The site on this target, a CARDB domain-containing protein from Dehalococcoidia, mixes exposed aromatic and aliphatic side chains with acidic loops. A binder has to cover the greasy parts without stranding the polar groups beside them. Every structure and outcome here is computed, and none has been measured.

Target sequence: MYADITKIEAPSSVQAGEQVIVDVSVKNTDDSDEYMSVTAIFDSTSIPFQFDYLIVAPGQTVVFRGWFVMPSKDVRITVYSHYWDGSKWIQDDRMTKDIDVVLLTPQISEFKIADFNKV

Starting binder, 85 residues: NKLSALLKRLSADQIRKILEEFNKNGGDAFSDEEIAAIVKAVKEGSLIPAQEILKEKAKENPDKSAEYGSFSRIFMEAMERVLAQ

Co-folded model of the target and the binder:
Amino acid sequence: MYADITKIEAPSSVQAGEQVIVDVSVKNTDDSDEYMSVTAIFDSTSIPFQFDYLIVAPGQTVVFRGWFVMPSKDVRITVYSHYWDGSKWIQDDRMTKDIDVVLLTPQISEFKIADFNKV
Amino acid sequence: NKLSALLKRLSADQIRKILEEFNKNGGDAFSDEEIAAIVKAVKEGSLIPAQEILKEKAKENPDKSAEYGSFSRIFMEAMERVLAQ
Repeated sequence: MYADITKIEAPSSVQAGEQVIVDVSVKNTDDSDEYMSVTAIFDSTSIPFQFDYLIVAPGQTVVFRGWFVMPSKDVRITVYSHYWDGSKWIQDDRMTKDIDVVLLTPQISEFKIADFNKV
Repeated sequence: NKLSALLKRLSADQIRKILEEFNKNGGDAFSDEEIAAIVKAVKEGSLIPAQEILKEKAKENPDKSAEYGSFSRIFMEAMERVLAQ
């Protein structure tokens, strides 16, 4: 494994309709510069990233920044890393991140149930 | 096989031409001083300096972010064409 996904940074919950920033950290565990990329999806939706492909120095970590609009349901982001072996792209690592949706709730009707919205 | 070995096979003129074509195609990304530094780095087997320059410029020019994000792919495709000749 050369393109090691070390971390997916994204909020644990996001209001439906709001933008989500996803930062994927990839470490090059090889001993030479490597040409790397990530792909990420949720529910068949591809997440666009600012930089498709990055060249990563040995032992260094780069961050691929992507974004999407939070749907009206929980999402599981699946991220794959890839490296170029000199002739083709090799899918390497895989990691997931769960994000819970927050839906707007009519505050008046829920407050009248005698319990305050906890957070 | 390795990216560094492929990069070292490019001549300075080939590297400069690829960078100048990237500039002309609406990027306007690299100054003459930056091109000279990138040529030196690529001759040593690294495209990292060019990539870092564009990452910083994409922060300053968000409307060019997609164009700058394509640089590594565009360079690699041009390199493969040149080295296949």

The starting design, our lead at the outset, uses three helices. Helix 1 sets Leu3 against the target's Tyr35 and Ile55, helix 4 meets target Phe51, Leu54 and Ile55, and helix 5 lies across target Tyr35, Tyr53 and Trp84.

The model says L3I/M76A weakens the interface. In helix 1, Leu3 gives way to a β-branched isomer, while helix 5 loses the methionine that lies on the target's Tyr35 and Trp84. No reliable pose emerges. Either mutation could spoil the packing, so I cannot apportion blame.

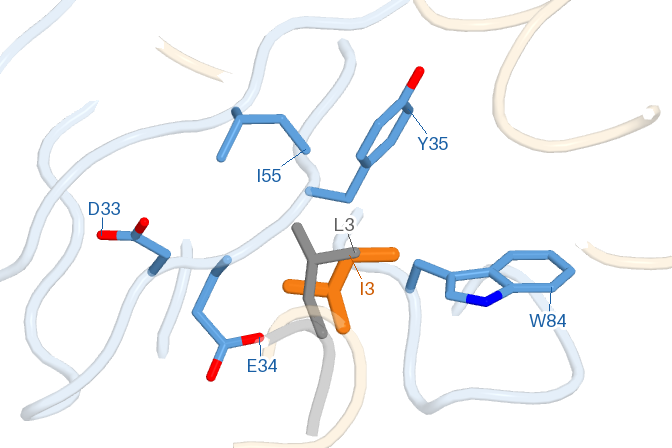
L3I near target Tyr35, Ile55 and Trp84, with the old side chain gray, the new one orange and target residues blue. In every panel, a dashed line is a polar contact in that particular model; the discussion ignores those that don't recur across predictions.

Predicted binding after M76L is better than that of the current lead. Leucine keeps methionine's contacts with target Tyr35 and Trp84, adds Tyr53 and Trp89, and hydrogen-bonds to Tyr35 through its backbone. Its forked, nonpolar tip seems well suited to this aromatic cluster. Elsewhere, binder Leu3 gains target Asp33, and binder Ser72 stops packing against Tyr35. This mutant becomes the lead.

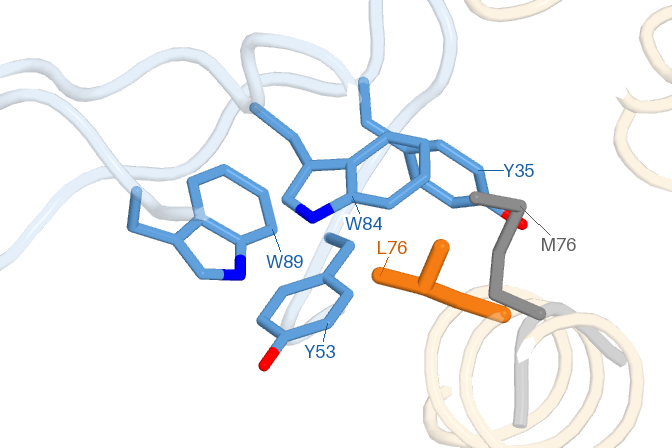
M76L among target Tyr35, Tyr53, Trp84 and Trp89.

With Q51Y/K59N, both in helix 4, computed binding worsens sharply and the pose becomes uncertain. Binder Gln51 normally rests on target Leu54 and Ile55 and hydrogen-bonds to the Ile55 backbone, whereas Lys59 has no steady partner. I suspect tyrosine cannot reproduce that bond, though the two mutations are not separated.

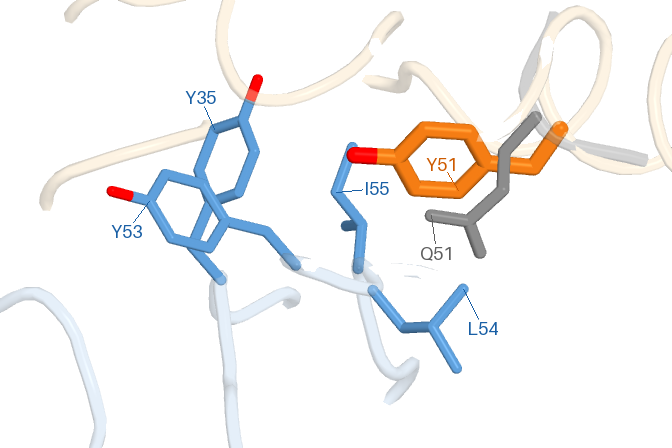
Q51Y laid onto the earlier design's pose, beside target Tyr53, Leu54 and Ile55.

The expected consequence of L6M/Q51H is much weaker binding, with no dependable pose. Leu6, in helix 1, packs against target Trp84 in the lead. Histidine can hydrogen-bond, but its ring may lack glutamine's reach toward the target's Ile55 backbone. Both losses point toward binder Gln51, yet each involves a second mutation.

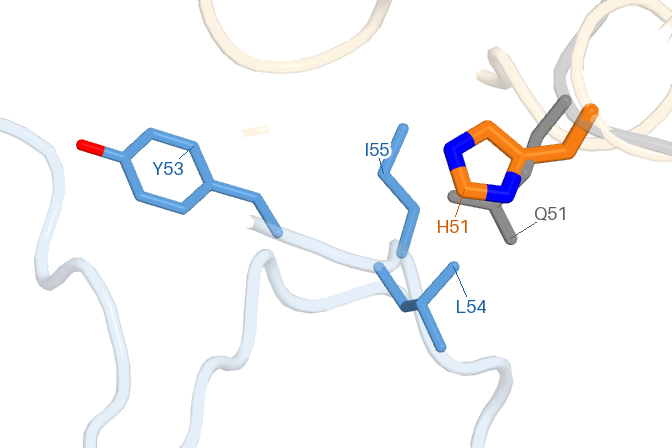
Q51H laid onto the earlier design's pose, beside target Tyr53, Leu54 and Ile55.

The modelled effect of E44G/I48R is strongly negative, and the binder finds no convincing placement. Glu44 makes no lasting target contact, but glycine could loosen helix 3, where it sits. In helix 4, arginine brings a charge to where Ile48 lies against the target's nonpolar Ile55. Either could be costly.

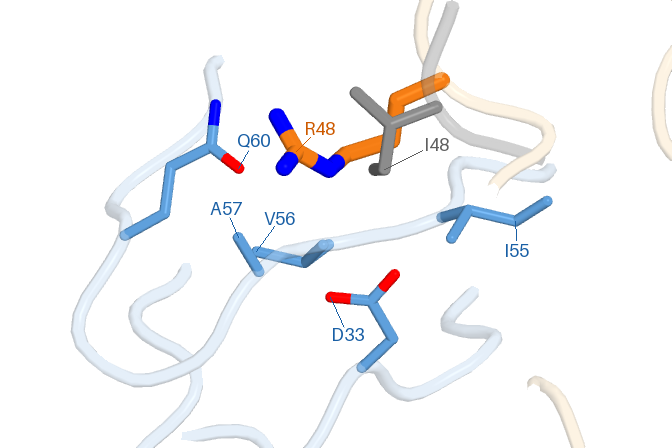
I48R near target Asp33, Ile55 and Ala57.

For L76N, predicted affinity falls far below the current lead's, and the pose is no longer trustworthy. Asparagine is shaped roughly like leucine, but its amide is costly to take out of water. The target's Tyr35, Tyr53, Trp84 and Trp89 probably offer too little in return.

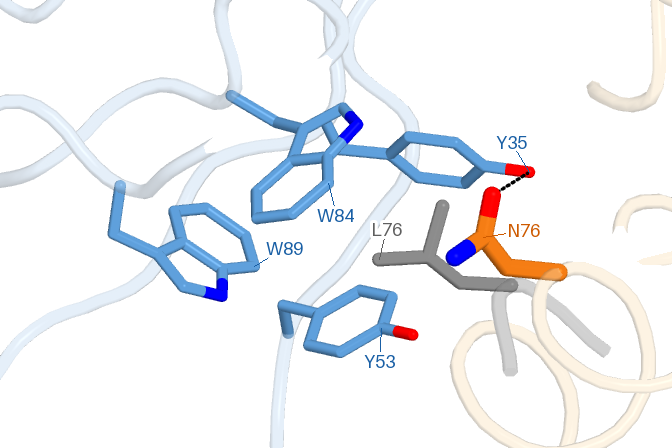
L76N among target Tyr35, Tyr53, Trp84 and Trp89.

According to the model, F75M weakens the interface. Both side chains at this helix 5 position only graze target Tyr35, and binder Ser72 even regains its packing on that ring. The contacts do not explain the decline; perhaps phenylalanine supports the binder's own fold.

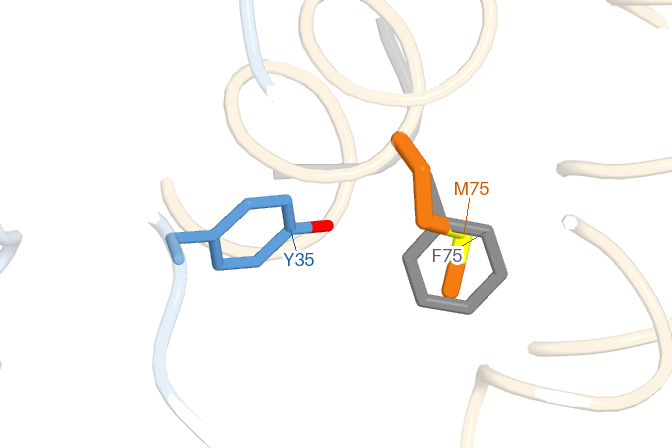
F75M beside target Tyr35.

L76I is expected to bind far worse than the current lead, and it yields no credible pose. Isoleucine matches leucine in size and greasiness, but branches next to the backbone and is less comfortable in a helix. I infer that the target's aromatic cluster selects for shape as well as hydrophobicity.

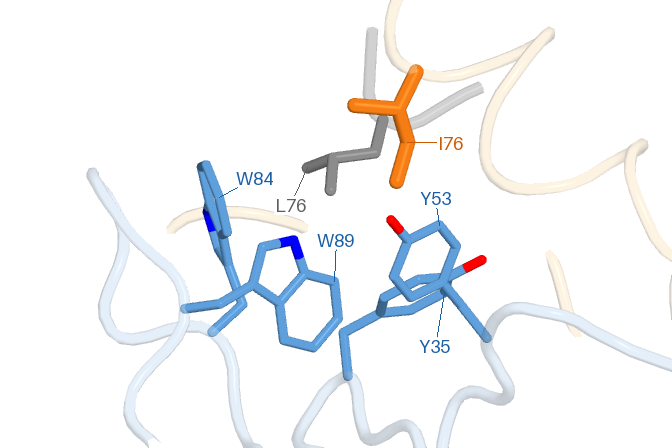
L76I among target Tyr35, Tyr53, Trp84 and Trp89.

On making S46F/L76F, computed binding drops steeply and no placement is reliable. Binder Ser46 sits in a loop and only brushes target Asp33. A phenyl ring at 76 may be too bulky for the space leucine fills among the target's aromatics, although the ring at 46 could also be responsible.

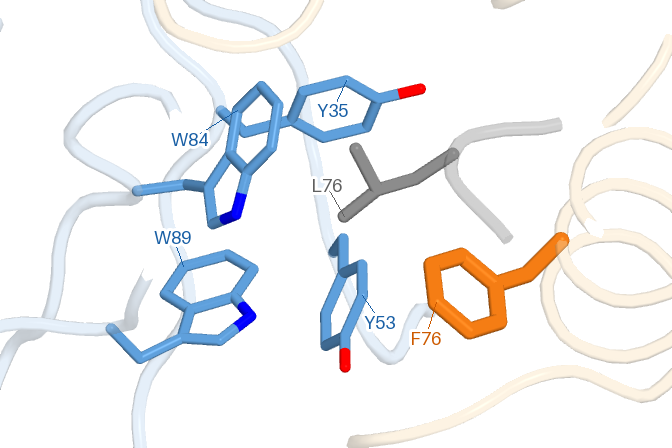
L76F laid onto the earlier design's pose, among target Tyr35, Tyr53, Trp84 and Trp89.

The predicted consequence of I48L is stronger binding. Leucine holds on to target Ile55 and also packs against Asp33. Moving the branch outward plausibly extends the reach of this helix 4 side chain while keeping it nonpolar. The mutation joins M76L in the lead.

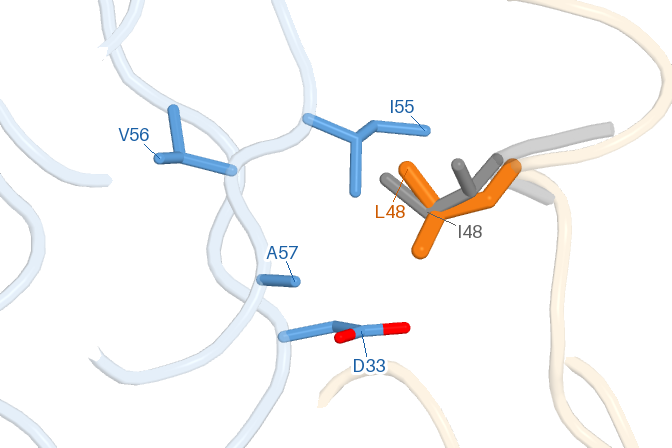
I48L near target Asp33, Ile55 and Ala57.

K24R/L54V has a strongly positive effect on modelled binding. Position 24, in helix 2, makes no steady target contact as either lysine or arginine. In helix 4, Val54 just skims target Phe51, where Leu54 had no stable contact. So little new contact cannot explain so large a gain, and neither mutation can be credited alone. Both are carried forward.

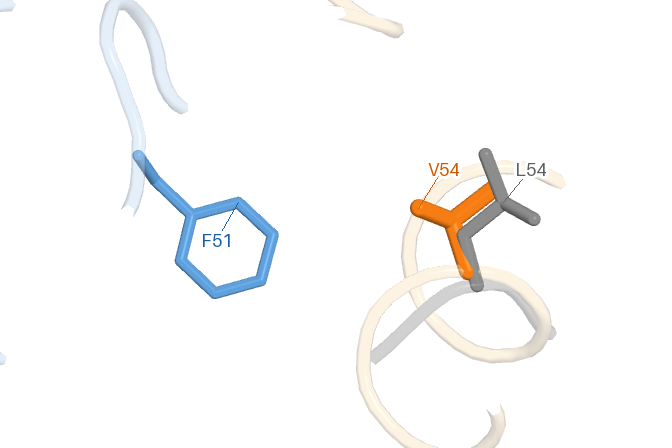
L54V beside target Phe51.

With S72G, expected affinity improves on the current lead. This helix 5 position gives up its packing on target Tyr53 but keeps its backbone hydrogen bond to Tyr35. Glycine usually destabilizes a helix, so my guess is that losing the side chain lets the helix settle more comfortably against the tyrosines. The lead now includes Gly72.

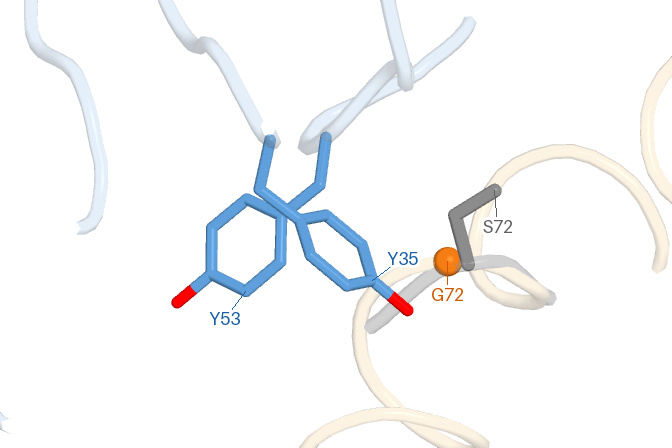
S72G beside target Tyr35 and Tyr53.

In the model, N1A leaves the interface about as strong as before. The binder's terminal asparagine packs on target Ser32 and hydrogen-bonds to it and to the Asp33 backbone. Alanine instead makes a backbone-to-backbone bond with target Asp85, while binder Lys2 gains a salt bridge to target Asp31. The terminus appears to trade one set of polar partners for another, and the lead keeps Asn1.

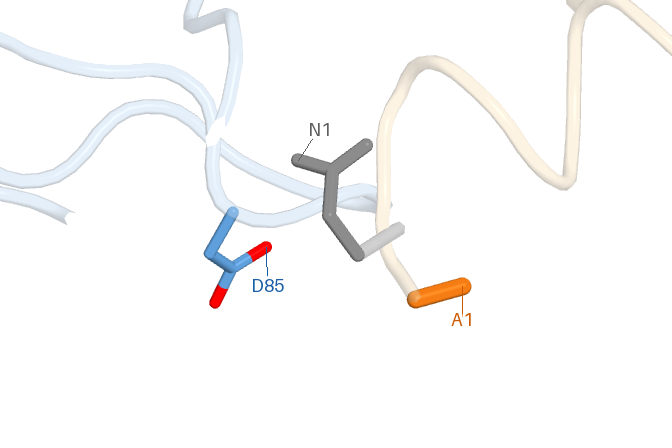
N1A near target Asp85, with the old binder laid onto the new pose.

Binding after L3Q/Y68F is predicted to be far worse than the current lead's. Leu3 spans target Asp33, Glu34, Tyr35 and Ile55; glutamine retains only Tyr35 and turns to Trp84, packing on it and bonding to its backbone. Binder Leu6 and Met79 lose that tryptophan, and Gly72 loses its bond to Tyr35. Position 68, in helix 5, hardly meets target Phe51 with either ring. The rearrangement suggests Gln3 is the culprit, without proving it.

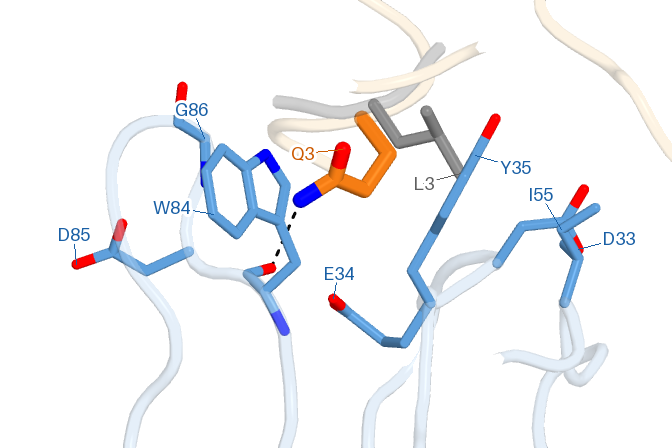
L3Q near target Asp33, Glu34, Tyr35, Ile55 and Trp84.

When helix 5 carries G69S/F75V, computed binding worsens greatly. Gly69 makes a backbone-to-backbone hydrogen bond with target Asp52, which serine exchanges for packing on target Gln50 and Phe51. Val75, like phenylalanine, scarcely touches target Tyr35, and binder Leu48 picks up target Ala57. A side chain at 69 may hold the backbones apart, but replacing Phe75 has already hurt on its own.

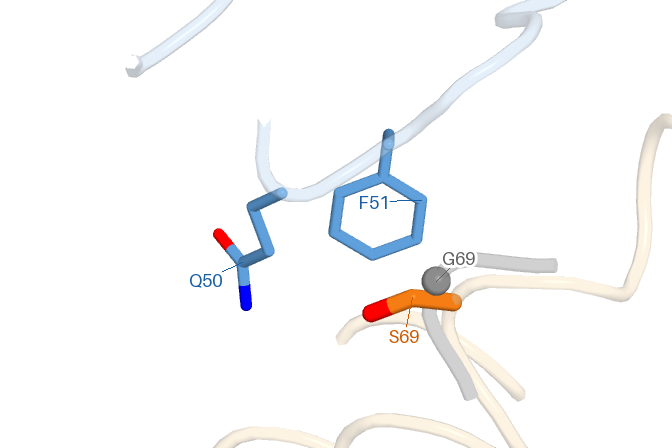
G69S beside target Gln50 and Phe51.

The modelled consequence of K59L/R73Y is much weaker binding, without a secure pose. Lys59 has no regular target contact, whereas Arg73, in helix 5, packs on target Asp52 and Tyr53 and forms a salt bridge with the aspartate. Tyrosine cannot supply that charge, which is the likelier explanation, though Leu59 may contribute.

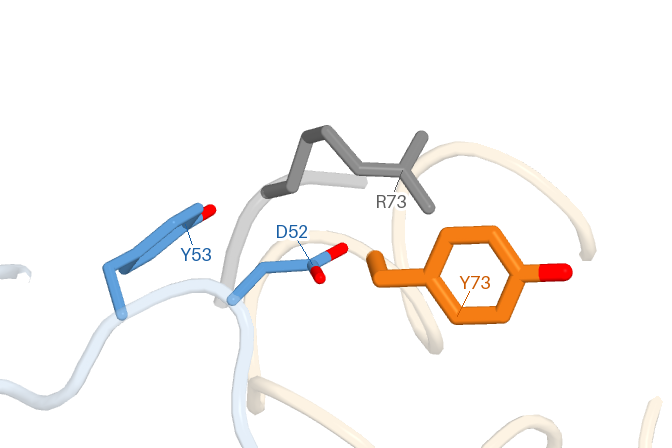
R73Y beside target Asp52 and Tyr53.

The best design overall carries K24R/I48L/L54V/S72G/M76L. It is predicted to bind far better than the starting binder, with a confidently modelled interface.

Final binder: NKLSALLKRLSADQIRKILEEFNRNGGDAFSDEEIAAIVKAVKEGSLLPAQEIVKEKAKENPDKSAEYGSFGRIFLEAMERVLAQ

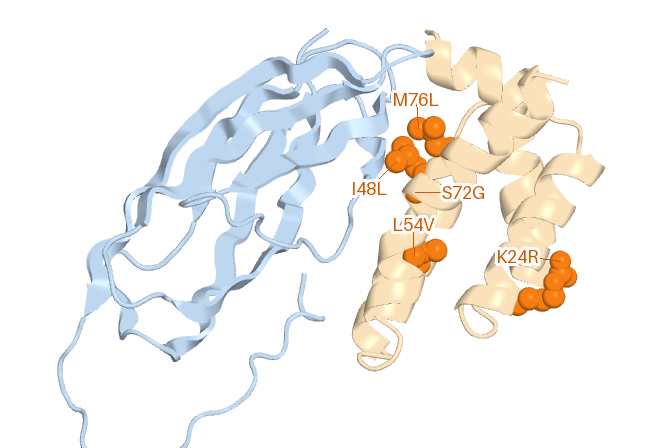
The final complex, with the target pale blue, the binder pale orange and side chains that differ from the start as orange spheres.

For this target, the predictions favor well-shaped nonpolar side chains framed by a few precise polar contacts. The clearest preference is leucine at binder position 76, against target Tyr35, Tyr53 and Trp84; methionine does less well, and asparagine and isoleucine far worse. Leucine is also preferred at 48, against target Ile55 and Asp33, as is glycine at 72, next to the target's tyrosines. Phe75 and the Arg24/Val54 pair are worth keeping despite their scant contact, while position 1 tolerates alanine.

More tentatively, since the evidence comes from paired mutations, the predictions favor Leu3 across target Tyr35 and Ile55, Leu6 on target Trp84, Gln51 and Gly69 for hydrogen bonds to the target's backbone, and Arg73 opposite target Asp52. They argue against polar groups at the nonpolar anchors, β-branching or extra bulk at 76, and giving up those backbone bonds or the salt bridge for added packing.